Side-chain changes in a minibinder designed against an HNH endonuclease

The target was an HNH endonuclease from Pseudomonadota.

Target sequence: MNTVKIKMTGGRYGDFRNANEIAGYLNSKGNITGRSHPIGYTWHHLNDYDPITNTTTMQLVKIEAHKATYPHAGSVSQFEEYHQVKYETPQAKAKAKDFFTKASKKC

Starting binder sequence: SEEEEVAEELIDSAYDIEYMLELDEISNKEELIEYLRALVNRAREAKPYSPALSSIFSSLQELAEAYGSMSFRSFRAALLRILEESIEVLEQ

Structure prediction before any mutation:
């Protein structure tokens, strides 16, 4: 499966780890990591961020194709705008973690 | 524990920065320092730490203070060295 929906973590390594867990990609040691997807590929954030659930769709793409779509303005940018944080920072990761503990209560 | 959460956040951030640098997504000091400053600020919020974490964050703080006198290549290399050492120490 090369397309999965994840809860965003505030950082790409964590997002890739979550995507690899859902897709079932293990490294040579049998572990799911943020780098366990196939060599030559990376996960691409689509532009479908859902701020109610803190979710986005990830699509596994060849690294060359990902660079050709540079810069990516998808759900990373949408997360940043919604939460007023810079992705990949501890502040973004704290927002994502804080969201999980609170946002499970929609009503 | 809070210390374990901060260590995991540091490890994840180290890999994120390495990934961005490998893909040439960060190509100047001014952009890279923002990630370093965010790490240093996070560390100040969650004290006290073990000696290992305290040493890592002190090294990061010292690098942040030296940033203005360094070229991008020197700053990048120094940051990567600290982050790689941090992963090695914390991921046992």
């Amino acid at each position: 499966m090369n397309t999965v929906k994840i809860k965003m973590t505030g950082g790409r390594y964590g997002d890739f780890r979550n995507a690899n867990e859902i897709a079932g990609y293990l490294n040579s040691k049998g572990n799911i990591t943020g780098r366990s997807h196939p060599i030559g590929y990376t996960w691409h954030h689509l532009n479908d961020y859902d701020p109610i659930t803190n979710t986005t769709t990830m699509q596994l793409v060849k690294i060359e194709a990902h660079k050709a779509t540079y810069p990516h303005a998808g759900s990373v940018s949408q997360f940043e705008e919604y939460h007023q944080v810079k992705y990949e920072t501890p502040q973004a990761k704290a927002k994502a973690k804080d969201f999980f503990t609170k946002a499970s209560k929609k009503c | 524990s809070e210390e374990e959460e901060v260590a995991e956040e540091l490890i994840d951030s180290a890999y994120d920065i390495e990934y961005m640098l490998e893909l040439d997504e960060i190509s100047n000091k001014e952009e890279l320092i923002e990630y370093l400053r965010a790490l240093v600020n996070r560390a100040r919020e969650a004290k006290p730490y073990s000696p290992a974490l305290s040493s890592i964050f002190s090294s990061l703080q010292e690098l942040a203070e030296a940033y203005g006198s360094m070229s991008f290549r020197s700053f990048r290399a120094a940051l990567l060295r600290i982050l790689e050492e941090s992963i090695e120490v914390l991921e046992q």

All structures were computed, and each effect was judged by comparing predicted interfaces, with nothing measured experimentally.

The first candidate, Y15E with Y35W, amounted to a predicted downgrade to binding. It replaced an aromatic ring with an acid in binder helix 1 and enlarged a ring in helix 2. Neither it nor the starting design could be placed reliably on the target, so contacts offered no explanation. The starting design remained the running best.

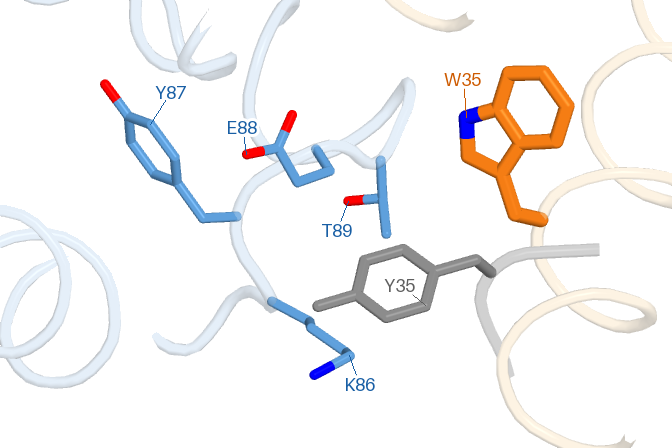
Y35W is shown near target K86, Y87, E88 and T89, with the old side chain in gray, the new one in orange and target residues in blue. These views use one predicted model apiece and draw its polar contacts as dashes; the text counts only contacts that most of the models share.

E22Y with N41D was likely a wash for binding. The pair removed a negative charge from helix 1 and added one to helix 2. The binder's position on the target stayed uncertain, and neither change was kept.

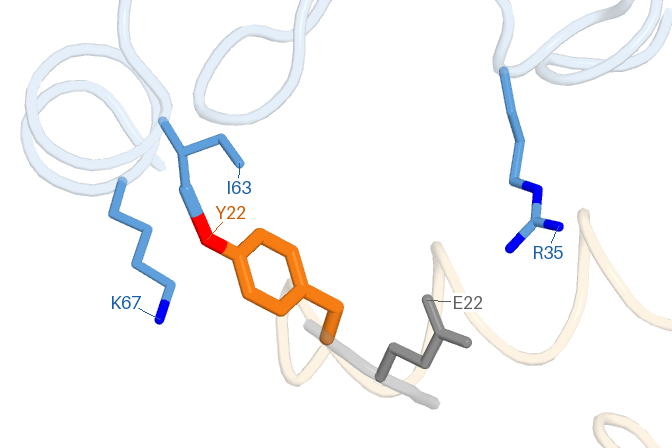
E22Y is shown with target R35, I63 and K67.

Grafting D24R and E34A onto the running best left its modelled grip about the same. Reversing a loop charge and removing an acid from helix 2 still produced no dependable binding arrangement, and both changes were dropped.

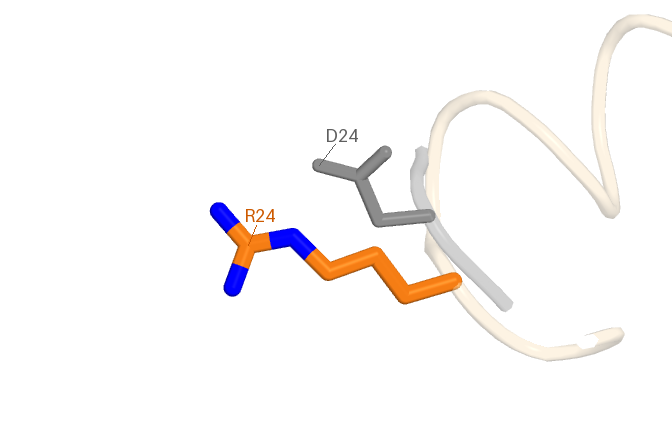
D24R is shown, with no target residue close enough to draw.

Incorporating Y35W alone boosted predicted affinity. The binder now took a defined position, with its tryptophan lying against target loop residues K86, E88 and T89. The larger ring plausibly covered more of the nonpolar portions of these polar side chains than tyrosine could. This candidate became the running best, and its contrast with the first implicated Y15E in that earlier decline.

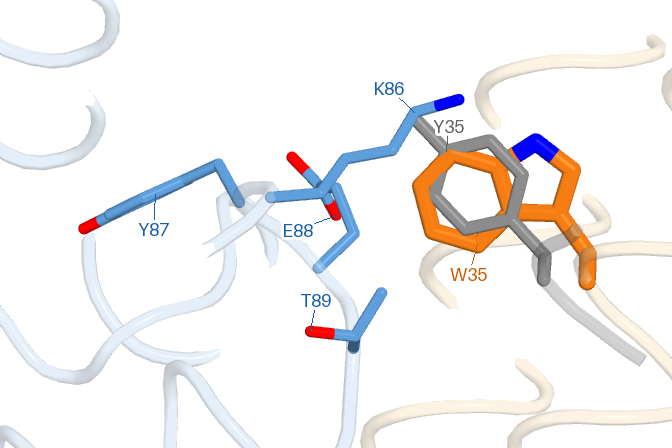
Y35W is shown with target K86, Y87, E88 and T89.

The next candidate combined Y15V and Y19K. It hurt predicted binding. Binder Y15 had rested against target Y13 and R35, while binder Y19 had contacted target R12 and F16 and hydrogen-bonded to T42. With both rings gone, the binder's placement became uncertain. Lost contact area and a lysine near target R12 may both have contributed, and the pair was discarded.

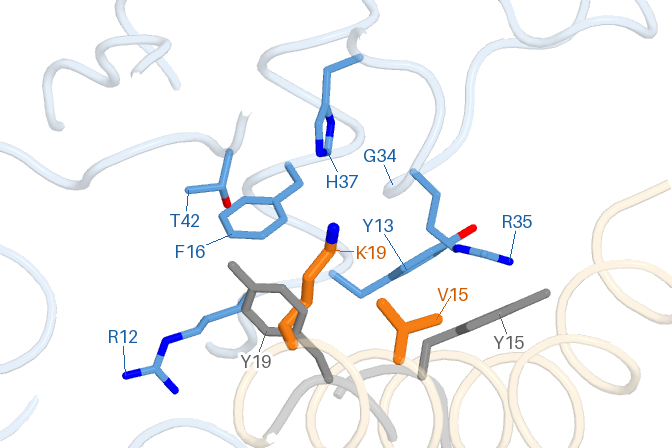
Y19K and Y15V are shown with target residues including R12, Y13, F16, R35 and T42.

For modelled binding, Y19L with R42M was beneficial. Binder L19 gave up the hydrogen bond to target T42 but stayed against R12 and F16, where a compact hydrophobic side chain may have fitted more easily. In helix 2, binder R42 had touched target P90, whereas methionine made no lasting contact. Both changes were carried forward, although this comparison could not separate their effects.

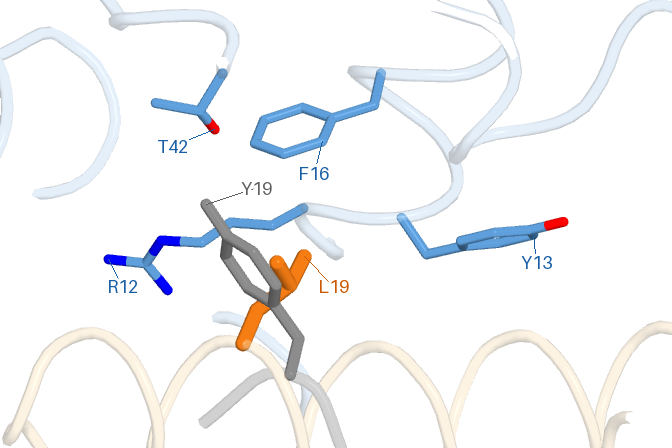
Y19L is shown with target R12, Y13, F16 and T42.

E8A with A77R represented a predicted upgrade to binding. Alanine at binder position 8 removed a salt bridge to target R17, and position 77 in helix 4 did not engage the target consistently before or after. The contacts therefore did not explain the gain. Both changes entered the running best.

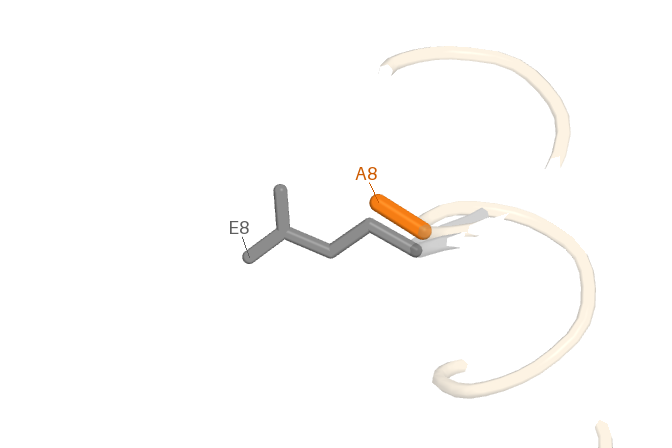
E8A is shown with the old binder laid onto the new pose and no target residue close enough to draw.

The reversion L19Y was likely a large setback for binding. Leucine had nestled against target R12, Y13 and F16; tyrosine lost Y13 and hydrogen-bonded to H66. Binder I11, D12 and E91 picked up contacts with target Y13, but the salt bridges from binder E22 to target R35 and from binder D24 to target K67 disappeared. The bulkier ring appeared to have shifted the wider interface. Leucine was retained, now supported by a change made in isolation.

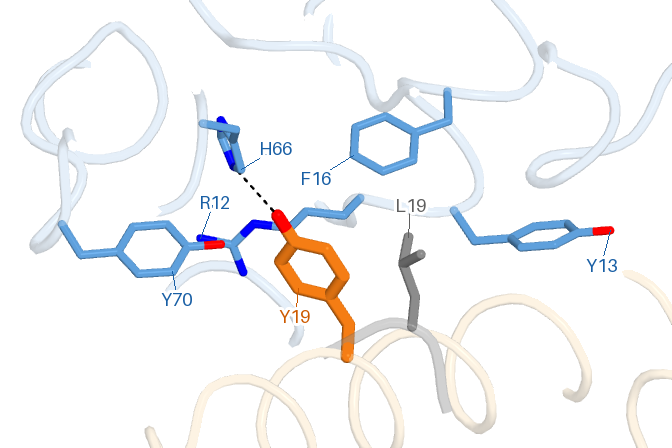
L19Y is shown with target R12, Y13, F16, H66 and Y70.

Introducing Y15M and D24G into the running best loosened its predicted grip. Methionine preserved the contact with target Y13, but glycine lost both the packing and the salt bridge that binder D24 had made with target K67. That loss, perhaps with added loop flexibility, was a plausible cause, although a cost from methionine could not be excluded. Neither change was kept.

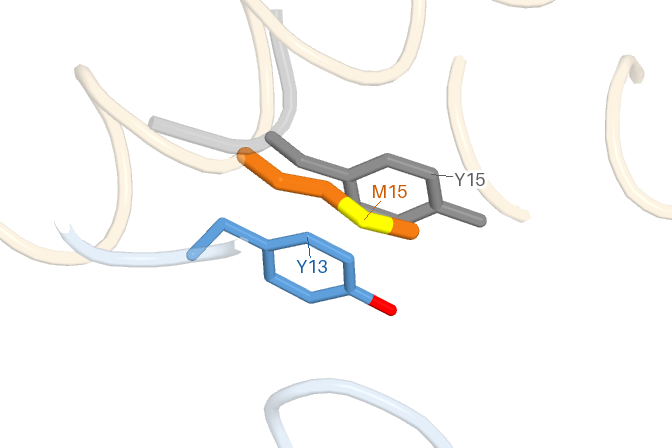
Y15M is shown with target Y13.

Incorporating L19Y and D24G together sharply reduced computed affinity. Tyrosine again met target R12 and F16 without Y13, and glycine again released target K67. Salt bridges from binder D12 to target K93 and from binder E22 to target R35 were also lost. The size of the decline was consistent with that seen for L19Y alone, and the running best stood.

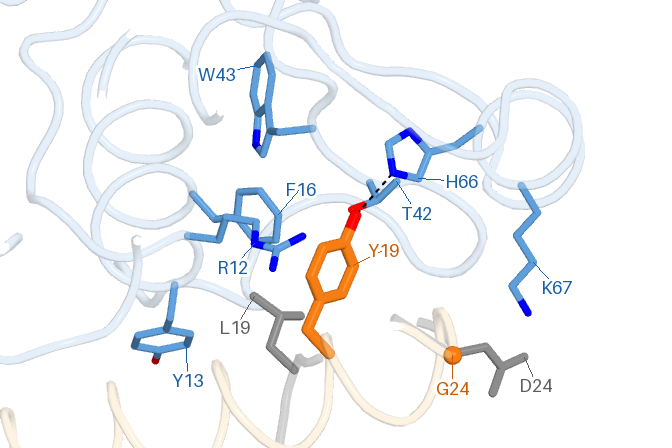
L19Y and D24G are shown with target residues including R12, Y13, F16 and K67.

Another candidate paired Y15E with A38M. It helped predicted binding and became the running best. Binder E15 stayed against target Y13 and added a salt bridge to target R35, while binder M38 reached target T89, which alanine had not engaged. Binder E18 also met target R35, and binder L23 met target I63. Either change could have driven the gain. Since Y15E had been unfavorable in the first candidate, any benefit from it probably depended on the surrounding sequence.

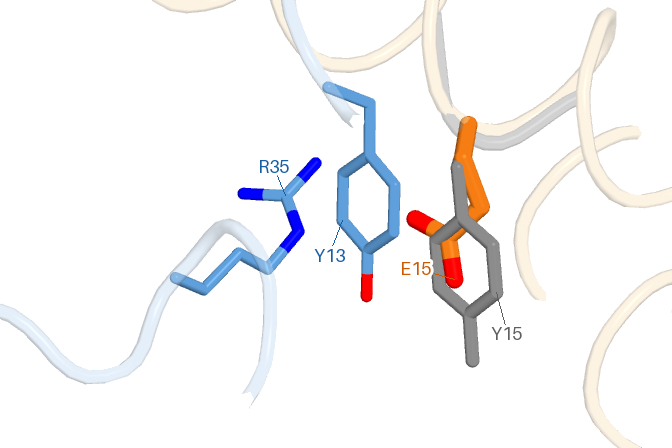
Y15E is shown with target Y13 and R35.

For predicted binding, D12E was beneficial. The acid at binder position 12 switched its salt bridge from target K93 to target R17. Meanwhile, binder L19 gained packing against target R35 as binder E18 lost it. With the charge unchanged, the extra methylene presumably allowed a better ion-pair geometry or seating of helix 1. The change was carried forward.

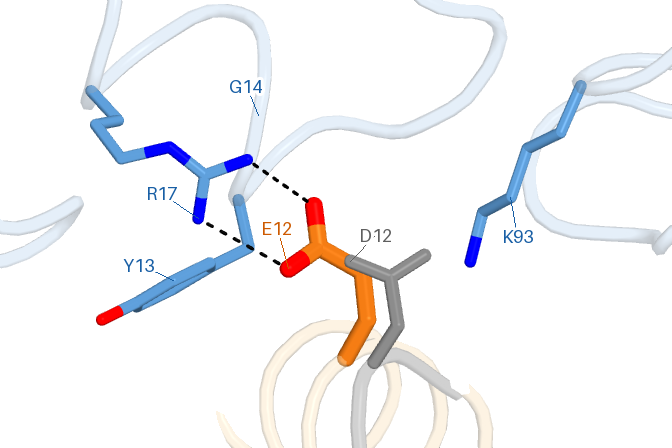
D12E is shown with target Y13, G14, R17 and K93.

E12D with A14L came out as a downgrade to modelled binding. Aspartate formed salt bridges with both target R17 and K93, binder position 14 remained without a stable contact, and binder E25 lost its contact with target Y70. Reaching R17 was thus not sufficient in itself. The shorter acid may have held the helix less favorably, or the leucine may have disturbed the binder, and both were dropped.

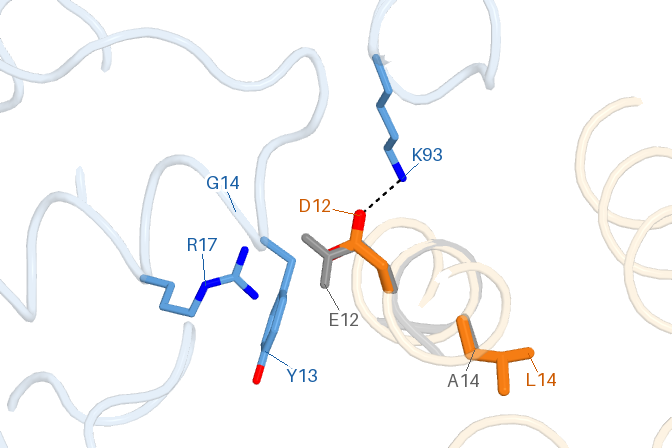
E12D and A14L are shown with target Y13, G14, R17 and K93.

E12D with L19Y was likely a setback for binding. The shortened acid traded target R17 for K93. Tyrosine kept leucine's partners, target R12, Y13, F16 and R35, and added hydrogen bonds to target H37 and the G34 backbone, while binder L23 left target F16 and touched H66. The new hydrogen bonds apparently did not offset the altered packing and ion pairing. The running best was unchanged.

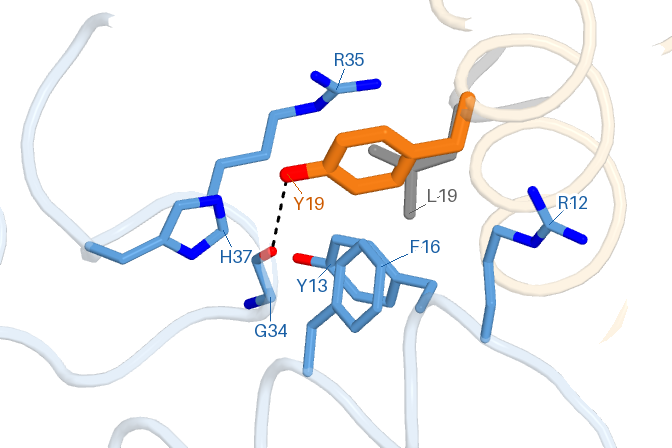
L19Y is shown with target R12, Y13, F16, G34, R35 and H37.

Grafting D16Y and M38N onto the running best greatly loosened its predicted grip. Binder D16 had hydrogen-bonded to the backbone of target R12 and Y13 and paired with K93, despite lying against the like-charged E88. Binder M38 had covered target T89 and P90. With a bulky ring replacing the small acid and a short amide replacing methionine, the binder could no longer be placed reliably. Either loss could have been responsible, and both changes were rejected.

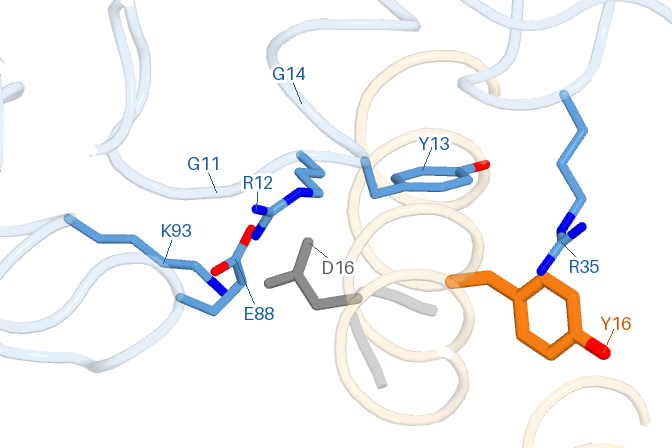
D16Y is shown with the variant laid onto the earlier design's pose, near target residues including R12, Y13, E88 and K93.

Incorporating W35K greatly reduced expected affinity. The binder's tryptophan had spanned target K86, E88 and T89, whereas lysine made only a hydrogen bond to the backbone of target Y87. A new contact between binder M20 and target R12 did not compensate. The result suggested that this target loop favored a broad, flat ring over a flexible charged chain, and tryptophan was retained.

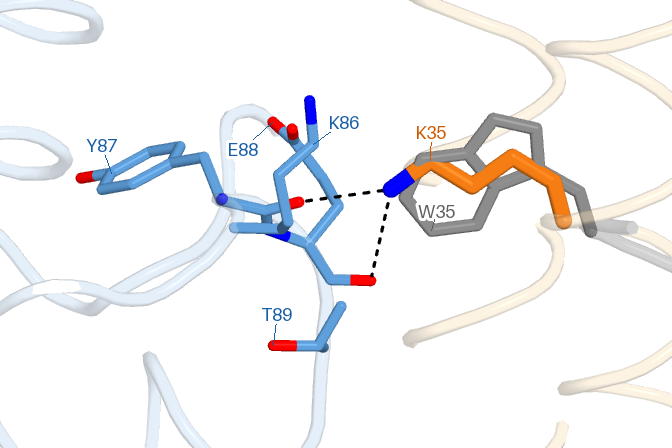
W35K is shown with target K86, Y87, E88 and T89.

A further candidate carried E25N. It left predicted binding essentially unchanged. In the binder loop, E25 had formed a salt bridge with target R12 and leaned on Y70, while asparagine only grazed R12. Those interactions seemed to contribute little net strength, as is common for ion pairs exposed to water. The change was not adopted.

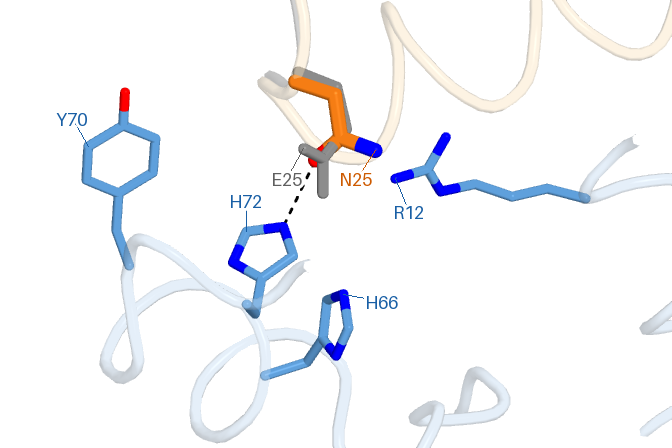
E25N is shown with target R12, H66, Y70 and H72.

For computed binding, N41A was inconsequential. Neither side chain at this helix 2 position held a persistent contact with the target. Binder E25 lost its contact with target Y70, again suggesting that this interaction was dispensable. The change was not kept.

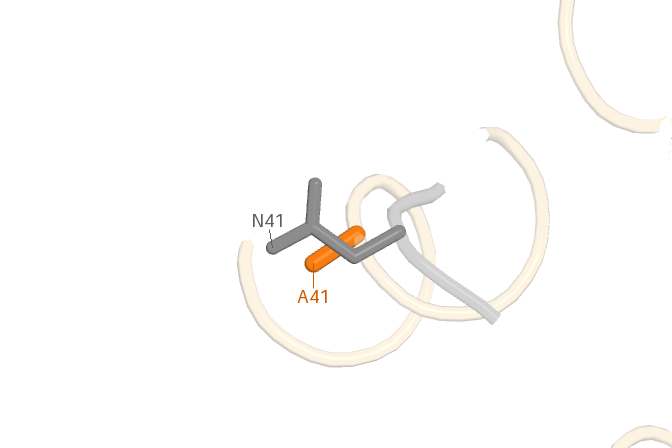
N41A is shown, with no target residue close enough to draw.

The overall best design was the candidate that introduced D12E. It carried E8A, D12E, Y15E, Y19L, Y35W, A38M, R42M and A77R, had a confidently modelled interface, and was predicted to bind far better than the starting design.

Final binder sequence: SEEEEVAAELIESAEDIELMLELDEISNKEELIEWLRMLVNMAREAKPYSPALSSIFSSLQELAEAYGSMSFRSFRRALLRILEESIEVLEQ

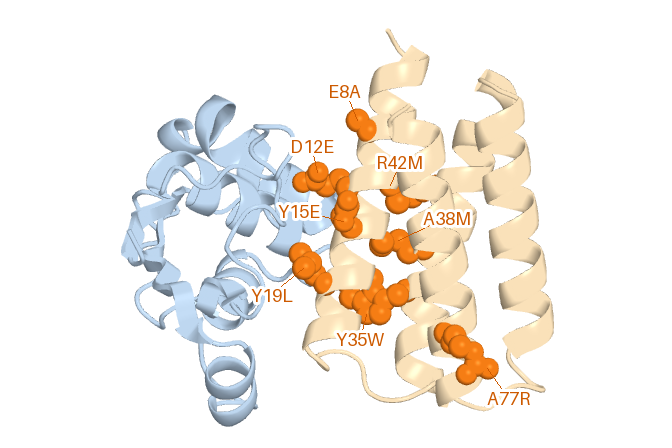
The final complex is shown with the target in pale blue, the binder in pale orange and side chains that differ from the start as orange spheres.

Taken together, the predictions favored a binder whose first helix surrounded a compact hydrophobic patch with acids. Binder L19 lay against target R12, Y13, F16 and R35, with binder L23 against target F16 and T42 and binder M20 against target E88. Among the binder's acids, E12 paired with target R17 and was preferred to aspartate; E15, E18 and E22 paired with target R35; D16 engaged target K93 and the backbone of R12 and Y13; and D24 in the following loop held target K67. On helix 2, the predictions favored a large aromatic, W35, against target K86, E88 and T89, accompanied by the hydrophobic M38 against target T89 and P90. Single changes supported binder E12, L19 and W35, whereas the case for E15, D16, D24 and M38 rested on paired changes, and that for the others on contacts alone.

The predictions argued most clearly against tyrosine at binder position 19, even when it added hydrogen bonds, and lysine at position 35. With less certainty, they disfavored glycine at position 24 and the combination of a bulky ring at 16 with a short polar residue at 38. Binder positions 25 and 41 tolerated the changes tried. Side-chain size and fit appeared to matter more to predicted binding than simply adding polar contacts.